User: The target is the archaeal small ribosomal subunit protein uS17.

Target sequence: MPRKKTEKKGIEKDCGDRNCPFHGELSVRGSVLEGVVVSDKMDKTVIVERNYKIKLKKYERYRSKRSRIPAHNPPCINARTGDRVRIMECRKLSKTVNFVVIEKLE

Starting minibinder: SQFEKHYNDLMLMLKHMHSREEKEEMYRDHREMYDDLLREYGDDEEVQEFLRVERRALDRIEEAINQ

Co-folded model of the target and the binder:
Amino acid sequence: MPRKKTEKKGIEKDCGDRNCPFHGELSVRGSVLEGVVVSDKMDKTVIVERNYKIKLKKYERYRSKRSRIPAHNPPCINARTGDRVRIMECRKLSKTVNFVVIEKLE
Amino acid sequence: SQFEKHYNDLMLMLKHMHSREEKEEMYRDHREMYDDLLREYGDDEEVQEFLRVERRALDRIEEAINQ
Repeated sequence: MPRKKTEKKGIEKDCGDRNCPFHGELSVRGSVLEGVVVSDKMDKTVIVERNYKIKLKKYERYRSKRSRIPAHNPPCINARTGDRVRIMECRKLSKTVNFVVIEKLE
Repeated sequence: SQFEKHYNDLMLMLKHMHSREEKEEMYRDHREMYDDLLREYGDDEEVQEFLRVERRALDRIEEAINQ
């Protein structure tokens, strides 16, 4: 009777974070933004810096400008300063946090 | 197009920006890029297409500042 096995095995590694898009109840939407973590000093929140890179095919030239975006950092992802990450829009988690880290890039 | 994704990303960031100072900084950064590209590559058709998209973004940011 598989119906009684509604409990998840420990294999899924619930990180205990209700704001985790994978283990919690946080819905994400919209486009994916990419950037680099420039601060990880806050509890479960990172500051992600996005550089604008516009590749102009003829010139291989781009202009780099920085935007800093606070994002929730689920424990199962645990992004740290220096990591490249993807973030997605979610519901407002605090006054400044409207994004959540969904993936580390290497 | 890559340029439309750029625009949409900017609008997403702007949507969650509540500080007038942050919006003004965003405007200055993008205006500087616009002016630099226009000056250096203004005759290039691909750059002209990007600048049209960037002009739209500048208009939206300016509107957001003035609300």

Reply: All structures and binding outcomes here are computed, with no measurement to confirm them.

User: The first step combines Asp9→Lys, Glu32→Asn, Met33→Leu and Glu46→Lys in the binder. Originally, Asp9 pairs with target Arg50, Glu32 and Met33 meet target Arg63, and Glu46 touches target Leu56 and Lys57. Is this variant worse at binding than the start?

Reply: Yes, it is predicted to be worse, with no reliable placement on the target. Losing acids and adding lysines beside a basic surface probably costs attraction, though no single change can be blamed.

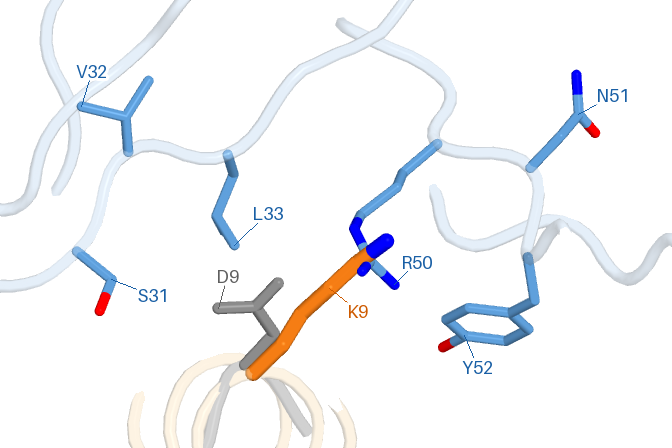
Asp9→Lys, overlaid on the earlier pose near target Leu33 and Arg50, with the old side chain gray, the new one orange and target residues blue. Each close-up shows one of several predicted models, with close polar atoms joined by dashes; a bond that most other predictions lack is treated as absent in the text.

User: Do Leu12→Gln, Met13→Trp, Lys15→Arg and Asp29→Glu together hurt binding? The old residues' target partners include Leu33, Ile69, Glu89 and Lys65, respectively.

Reply: Yes, they hurt predicted binding, and the binding mode becomes uncertain. Glutamine may spoil a hydrophobic contact, or tryptophan may be too bulky.

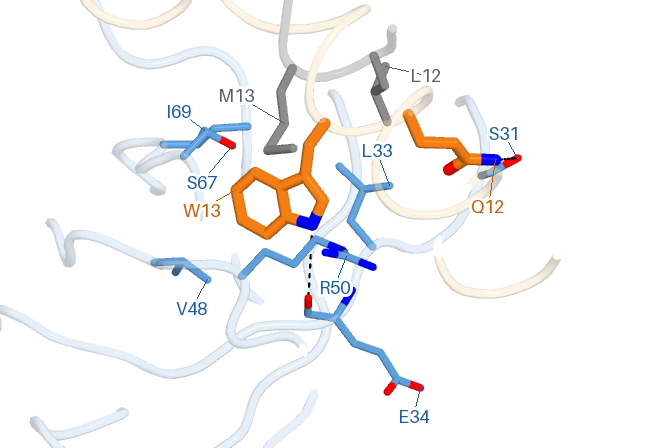
Met13→Trp and Leu12→Gln near target Leu33, Arg50 and Ile69.

User: Take Leu10→Gln, Lys15→Arg, Asp44→Gly and Phe50→Glu. On the target, the old residues respectively graze Arg50, pair with Glu89, hold Lys58 and Tyr59, and lie against Ile54. State whether the set is favourable or unfavourable.

Reply: Unfavourable, in the prediction. No dependable complex emerges, but losing an aromatic contact and a salt bridge could both contribute.

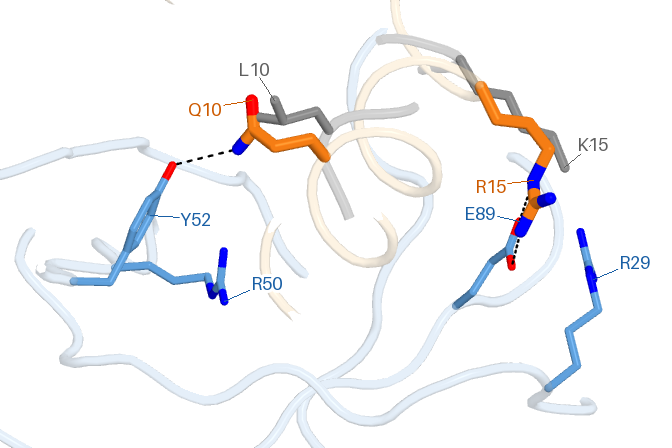
Lys15→Arg and Leu10→Gln near target Arg29, Arg50, Tyr52 and Glu89.

User: Binder His6 rests against target Tyr52 and Ile54. Could you say whether His6→Asn is favourable?

Reply: It is predicted to be neutral. Asparagine keeps the Tyr52 contact and hydrogen-bonds to the backbone of target Lys53, while binder Lys5 loses its bond to target Val32. Gains and losses may cancel.

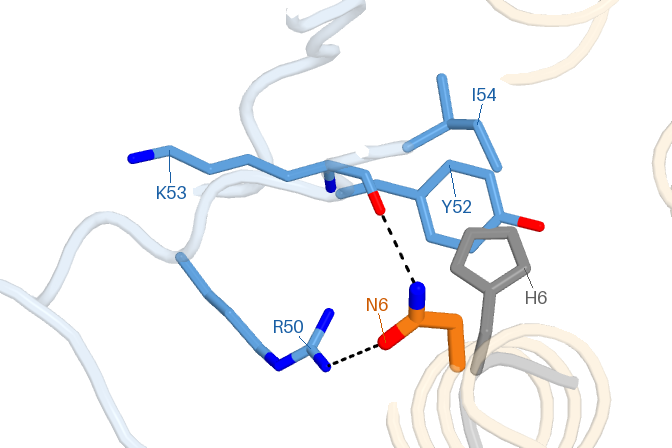
His6→Asn beside target Tyr52, Lys53 and Ile54.

User: Binder Glu63, in helix 3, has no lasting target contact. Does Glu63→Arg weaken or strengthen the association?

Reply: It does neither, as modelled. Arginine also stays clear of the target, which probably explains why the charge reversal is tolerated.

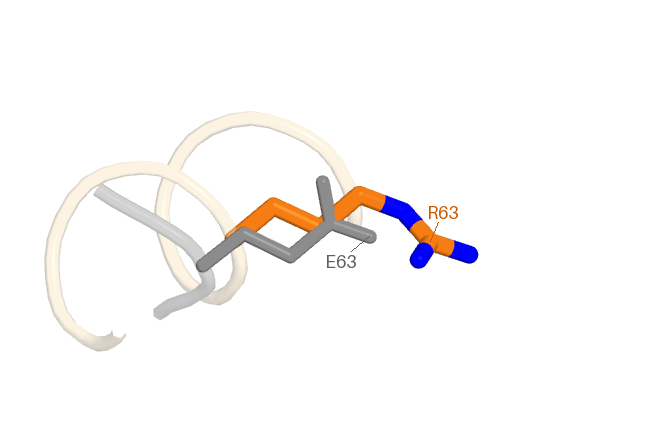
Glu63→Arg, with no target residue near enough to draw.

User: Binder His30, in helix 2, leans on target Tyr52. Weaker or stronger with His30→Gln?

Reply: Neither, by prediction. Glutamine only brushes target Lys65, suggesting that the ring contact matters little in this design.

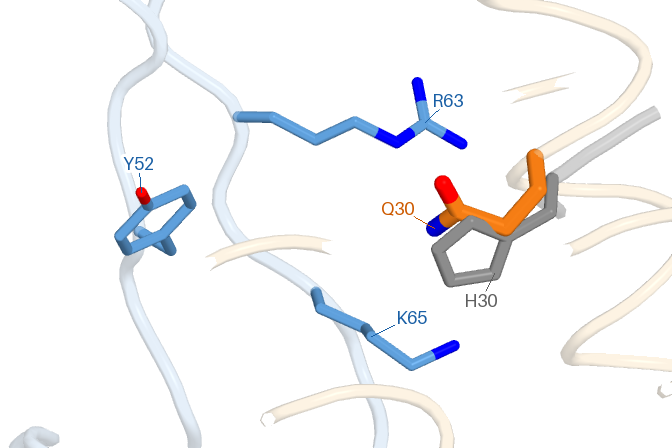
His30→Gln near target Tyr52, Arg63 and Lys65.

User: Asp44, in a binder loop, forms a salt bridge with target Lys58 and a hydrogen bond with target Tyr59. Is Asp44→Leu worse than the running best?

Reply: Yes, predicted binding is worse, and the binder cannot be placed with confidence. A leucine side chain can make neither polar interaction, which is the likely cost.

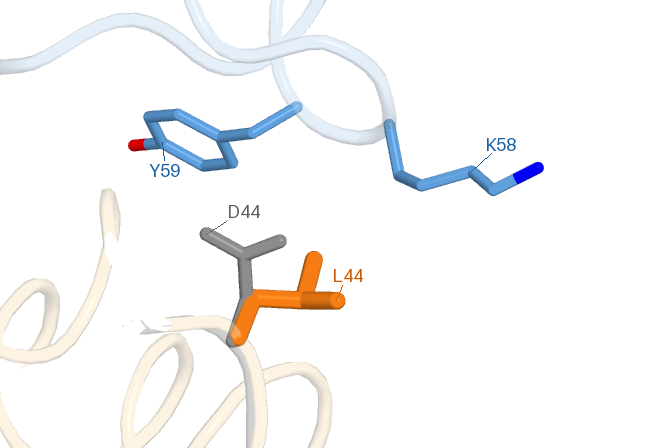
Asp44→Leu beside target Lys58 and Tyr59.

User: Binder Asp29, in helix 2, sits against target Lys65. Does Asp29→Asn hurt binding?

Reply: No, computed binding is essentially unchanged. The charge may be dispensable, but the pose is too uncertain for contacts to explain the result.

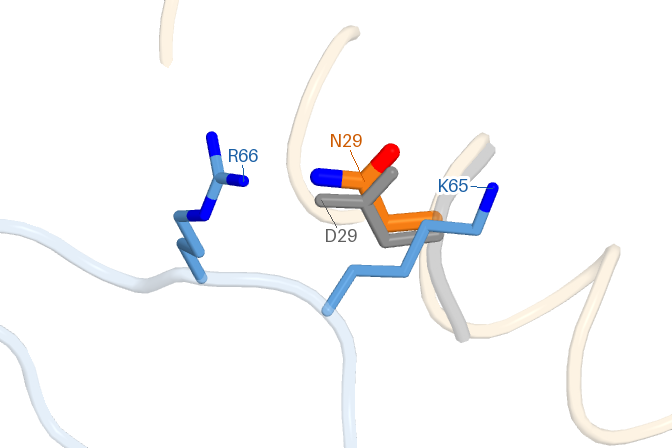
Asp29→Asn near target Lys65 and Arg66.

User: Binder Met33, also in helix 2, lies along target Arg63. State whether Met33→Asp is favourable or unfavourable.

Reply: Neither; it looks neutral in the prediction. Aspartate keeps that contact and adds a salt bridge, perhaps just repaying the loss of methionine's nonpolar surface.

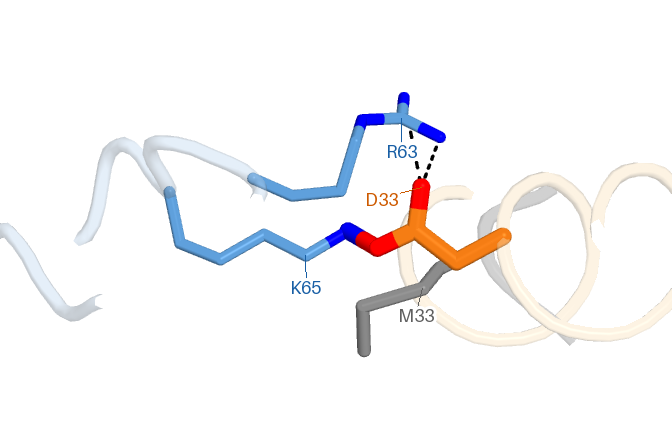
Met33→Asp beside target Arg63 and Lys65.

User: Glu40, in a binder loop, pairs with target Arg61. Is Glu40→Gln a favourable change?

Reply: It is computed to be neutral. Glutamine finds no steady partner; elsewhere, binder Val47 gains contact with target Tyr59 and binder Asp29 leaves target Lys65. The lost salt bridge seems to be worth little.

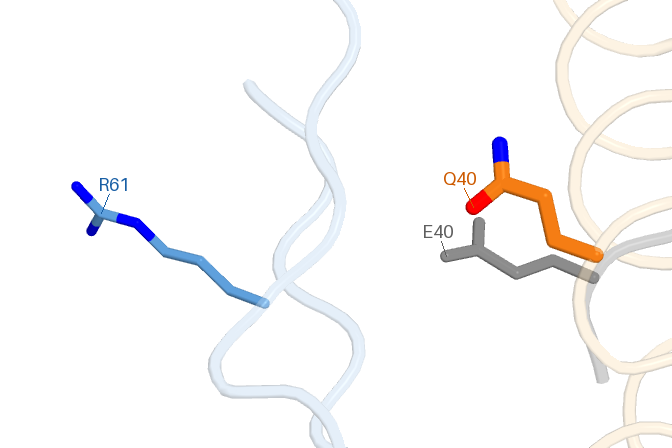
Glu40→Gln near target Arg61.

User: Does Glu40→Asp, shortening that same partner of target Arg61, weaken or strengthen the association?

Reply: Neither is predicted. The charge remains but the bridge disappears, again suggesting that this pairing is expendable.

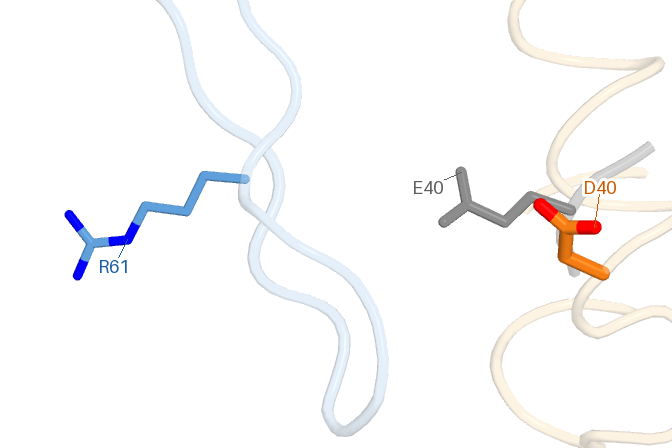
Glu40→Asp near target Arg61.

User: Binder Glu32, in helix 2, forms a salt bridge with target Arg63. Weaker or stronger with Glu32→Gln?

Reply: Neither, as computed, although the pose is unreliable. Binder Asp36 also pairs with that arginine at the start and might suffice. The starting design is still the running best.

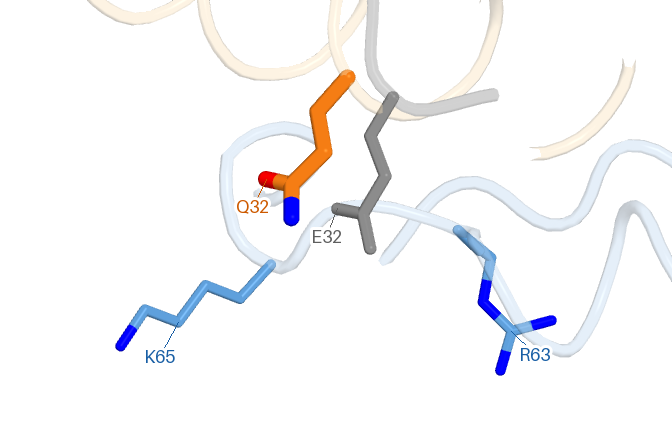
Glu32→Gln near target Arg63 and Lys65.

User: Binder His16, in helix 1, hydrogen-bonds to target Glu89 and touches target Asn98 and Phe99. Is His16→Gly worse than the running best?

Reply: No, it is predicted to bind better, and it is carried forward. Glycine only skims the target, but binder Met13 gains contacts with target Leu33 and Arg68, and the backbone of binder Lys15 bonds to target Asn98. Binder Lys5 and Leu12 give up some contacts. Removing the ring may let the helix settle more comfortably.

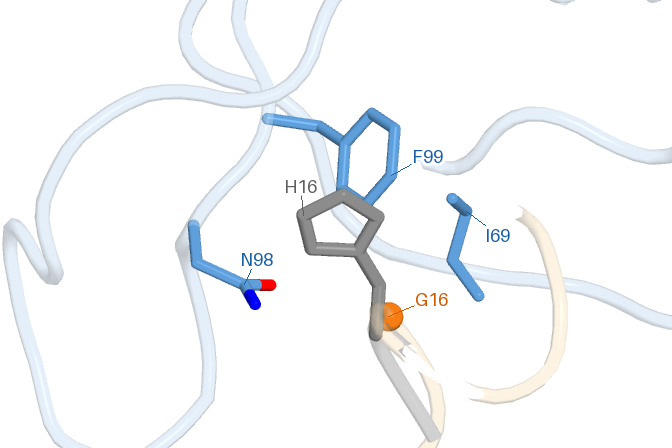
His16→Gly, with the old binder overlaid on the new pose, near target Ile69, Asn98 and Phe99.

User: Binder Leu37, in helix 2, just grazes target Leu56. Does Leu37→Glu hurt binding?

Reply: Yes, it hurts predicted binding and is dropped. No trustworthy pose results. A charge may be poorly tolerated beside that nonpolar target residue, or may disturb the binder's own helix packing.

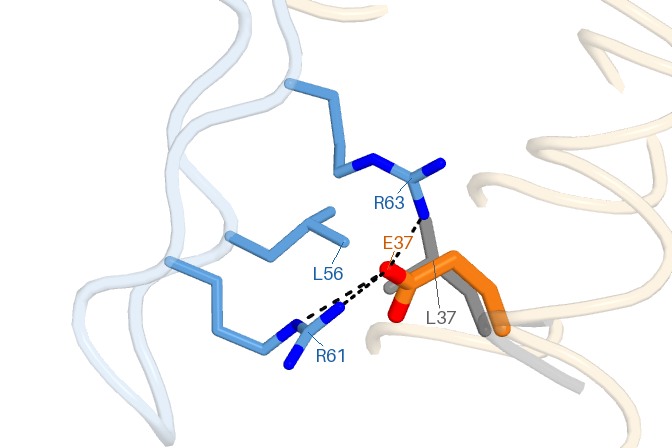
Leu37→Glu near target Leu56, Arg61 and Arg63.

User: Binder Val47, in helix 3, lightly contacts target Leu56 and Tyr59. State whether Val47→Ile is favourable or unfavourable.

Reply: Neither, in the prediction, so valine stays. Isoleucine sits more fully against target Leu56, but one extra carbon apparently adds too little to matter.

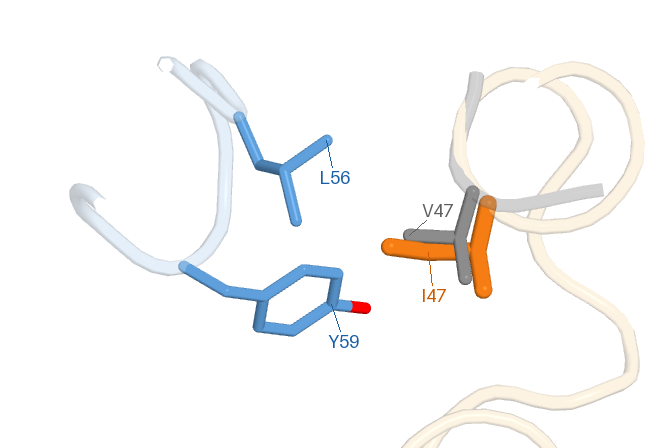
Val47→Ile beside target Leu56 and Tyr59.

User: In the running best, which carries Gly16, binder His6 touches target Ile54. Could you say whether His6→Asn is favourable here?

Reply: Yes, it is predicted to be favourable and joins the running best. Asparagine rests against target Tyr52, which also gains a hydrogen bond from binder Glu54. The same change is neutral in the starting design, so its benefit probably depends on how the binder sits with Gly16.

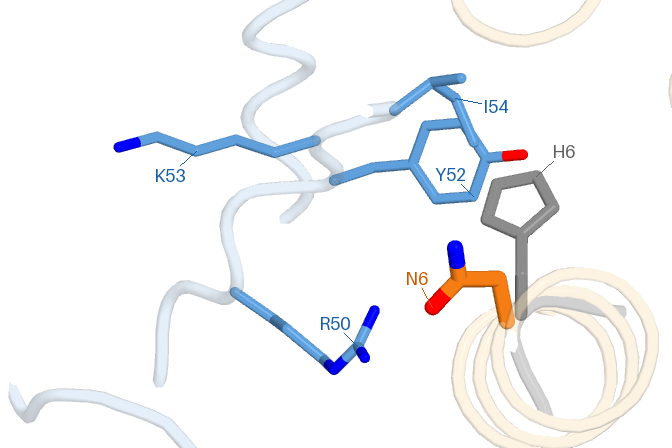
His6→Asn near target Arg50, Tyr52 and Ile54.

User: This step combines Leu10→Asp, Leu37→Tyr, Glu40→Asp and Tyr41→Pro. Binder Leu10 and Glu40 lack steady partners, Leu37 grazes target Leu56, and Tyr41 leans on target Tyr59. Weaker or stronger?

Reply: Much stronger, by prediction, and all four are kept. In helix 1, Asp10 forms a salt bridge with target Arg50 and a hydrogen bond with target Tyr52. Binder Tyr37 spreads across target Leu56, Tyr59 and Arg63. In the binder loop, Asp40 makes backbone hydrogen bonds to target Lys58 and Tyr59, and Pro41 to that same lysine.

Elsewhere, binder Asn6 bonds to target Arg50, binder His30 moves from target Tyr52 to Lys65, and binder Gln2 and Asp29 lose contacts. Better charge matching, broader aromatic packing and a stiffer loop may all help, but none can be credited alone. Only Glu40→Asp appears singly, in the starting design, where it is neutral.

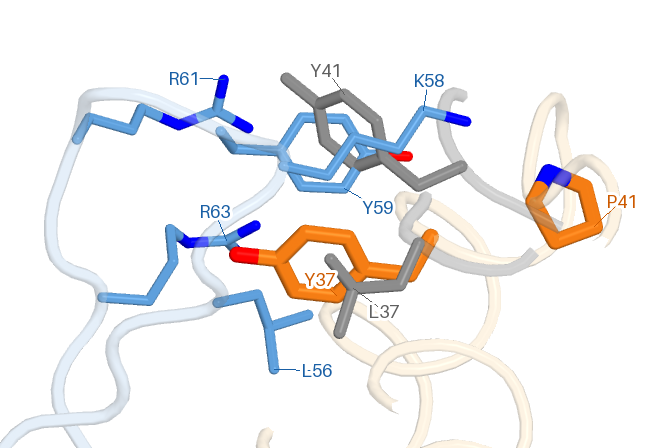
Leu37→Tyr and Tyr41→Pro near target Leu56, Lys58, Tyr59 and Arg63.

User: Which design is best overall, and what does this target want?

Reply: The best carries His6→Asn, Leu10→Asp, His16→Gly, Leu37→Tyr, Glu40→Asp and Tyr41→Pro. It is predicted to bind far better than the start, with a confidently modelled interface.

Final sequence: SQFEKNYNDDMLMLKGMHSREEKEEMYRDHREMYDDYLRDPGDDEEVQEFLRVERRALDRIEEAINQ

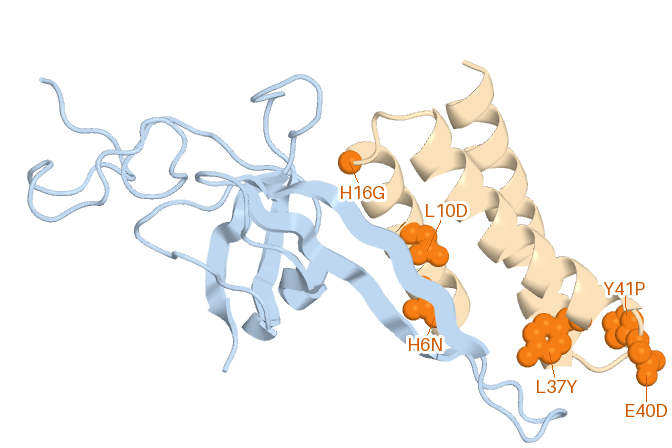
The whole final complex, with the target pale blue, the binder pale orange and side chains that differ from the start as orange spheres.

The predictions favour acids facing the target's basic strands: binder Asp9 and Asp10 at target Arg50, Asp36 at target Arg63, and Glu54 at target Lys65. They also favour nonpolar and aromatic packing, with binder Leu12 and Met13 on target Leu33, Phe50 on target Ile54 and Leu56, and Tyr37 across target Leu56 and Tyr59. These roles come mostly from the modelled structure rather than from single changes.

The isolated gains are glycine at binder position 16 and, with that in place, asparagine at 6. The favoured binder loop offers backbone hydrogen bonds from positions 40 and 41 and keeps Asp44 beside target Lys58.

The predictions argue against leucine at binder position 44 and glutamate at 37. Less directly, they discourage replacing the acids at 9 and 46 with lysine, or making 12 and 50 polar. Salt bridges are not all equally valuable: adding one at 33 or losing one at 40 leaves predicted binding about the same.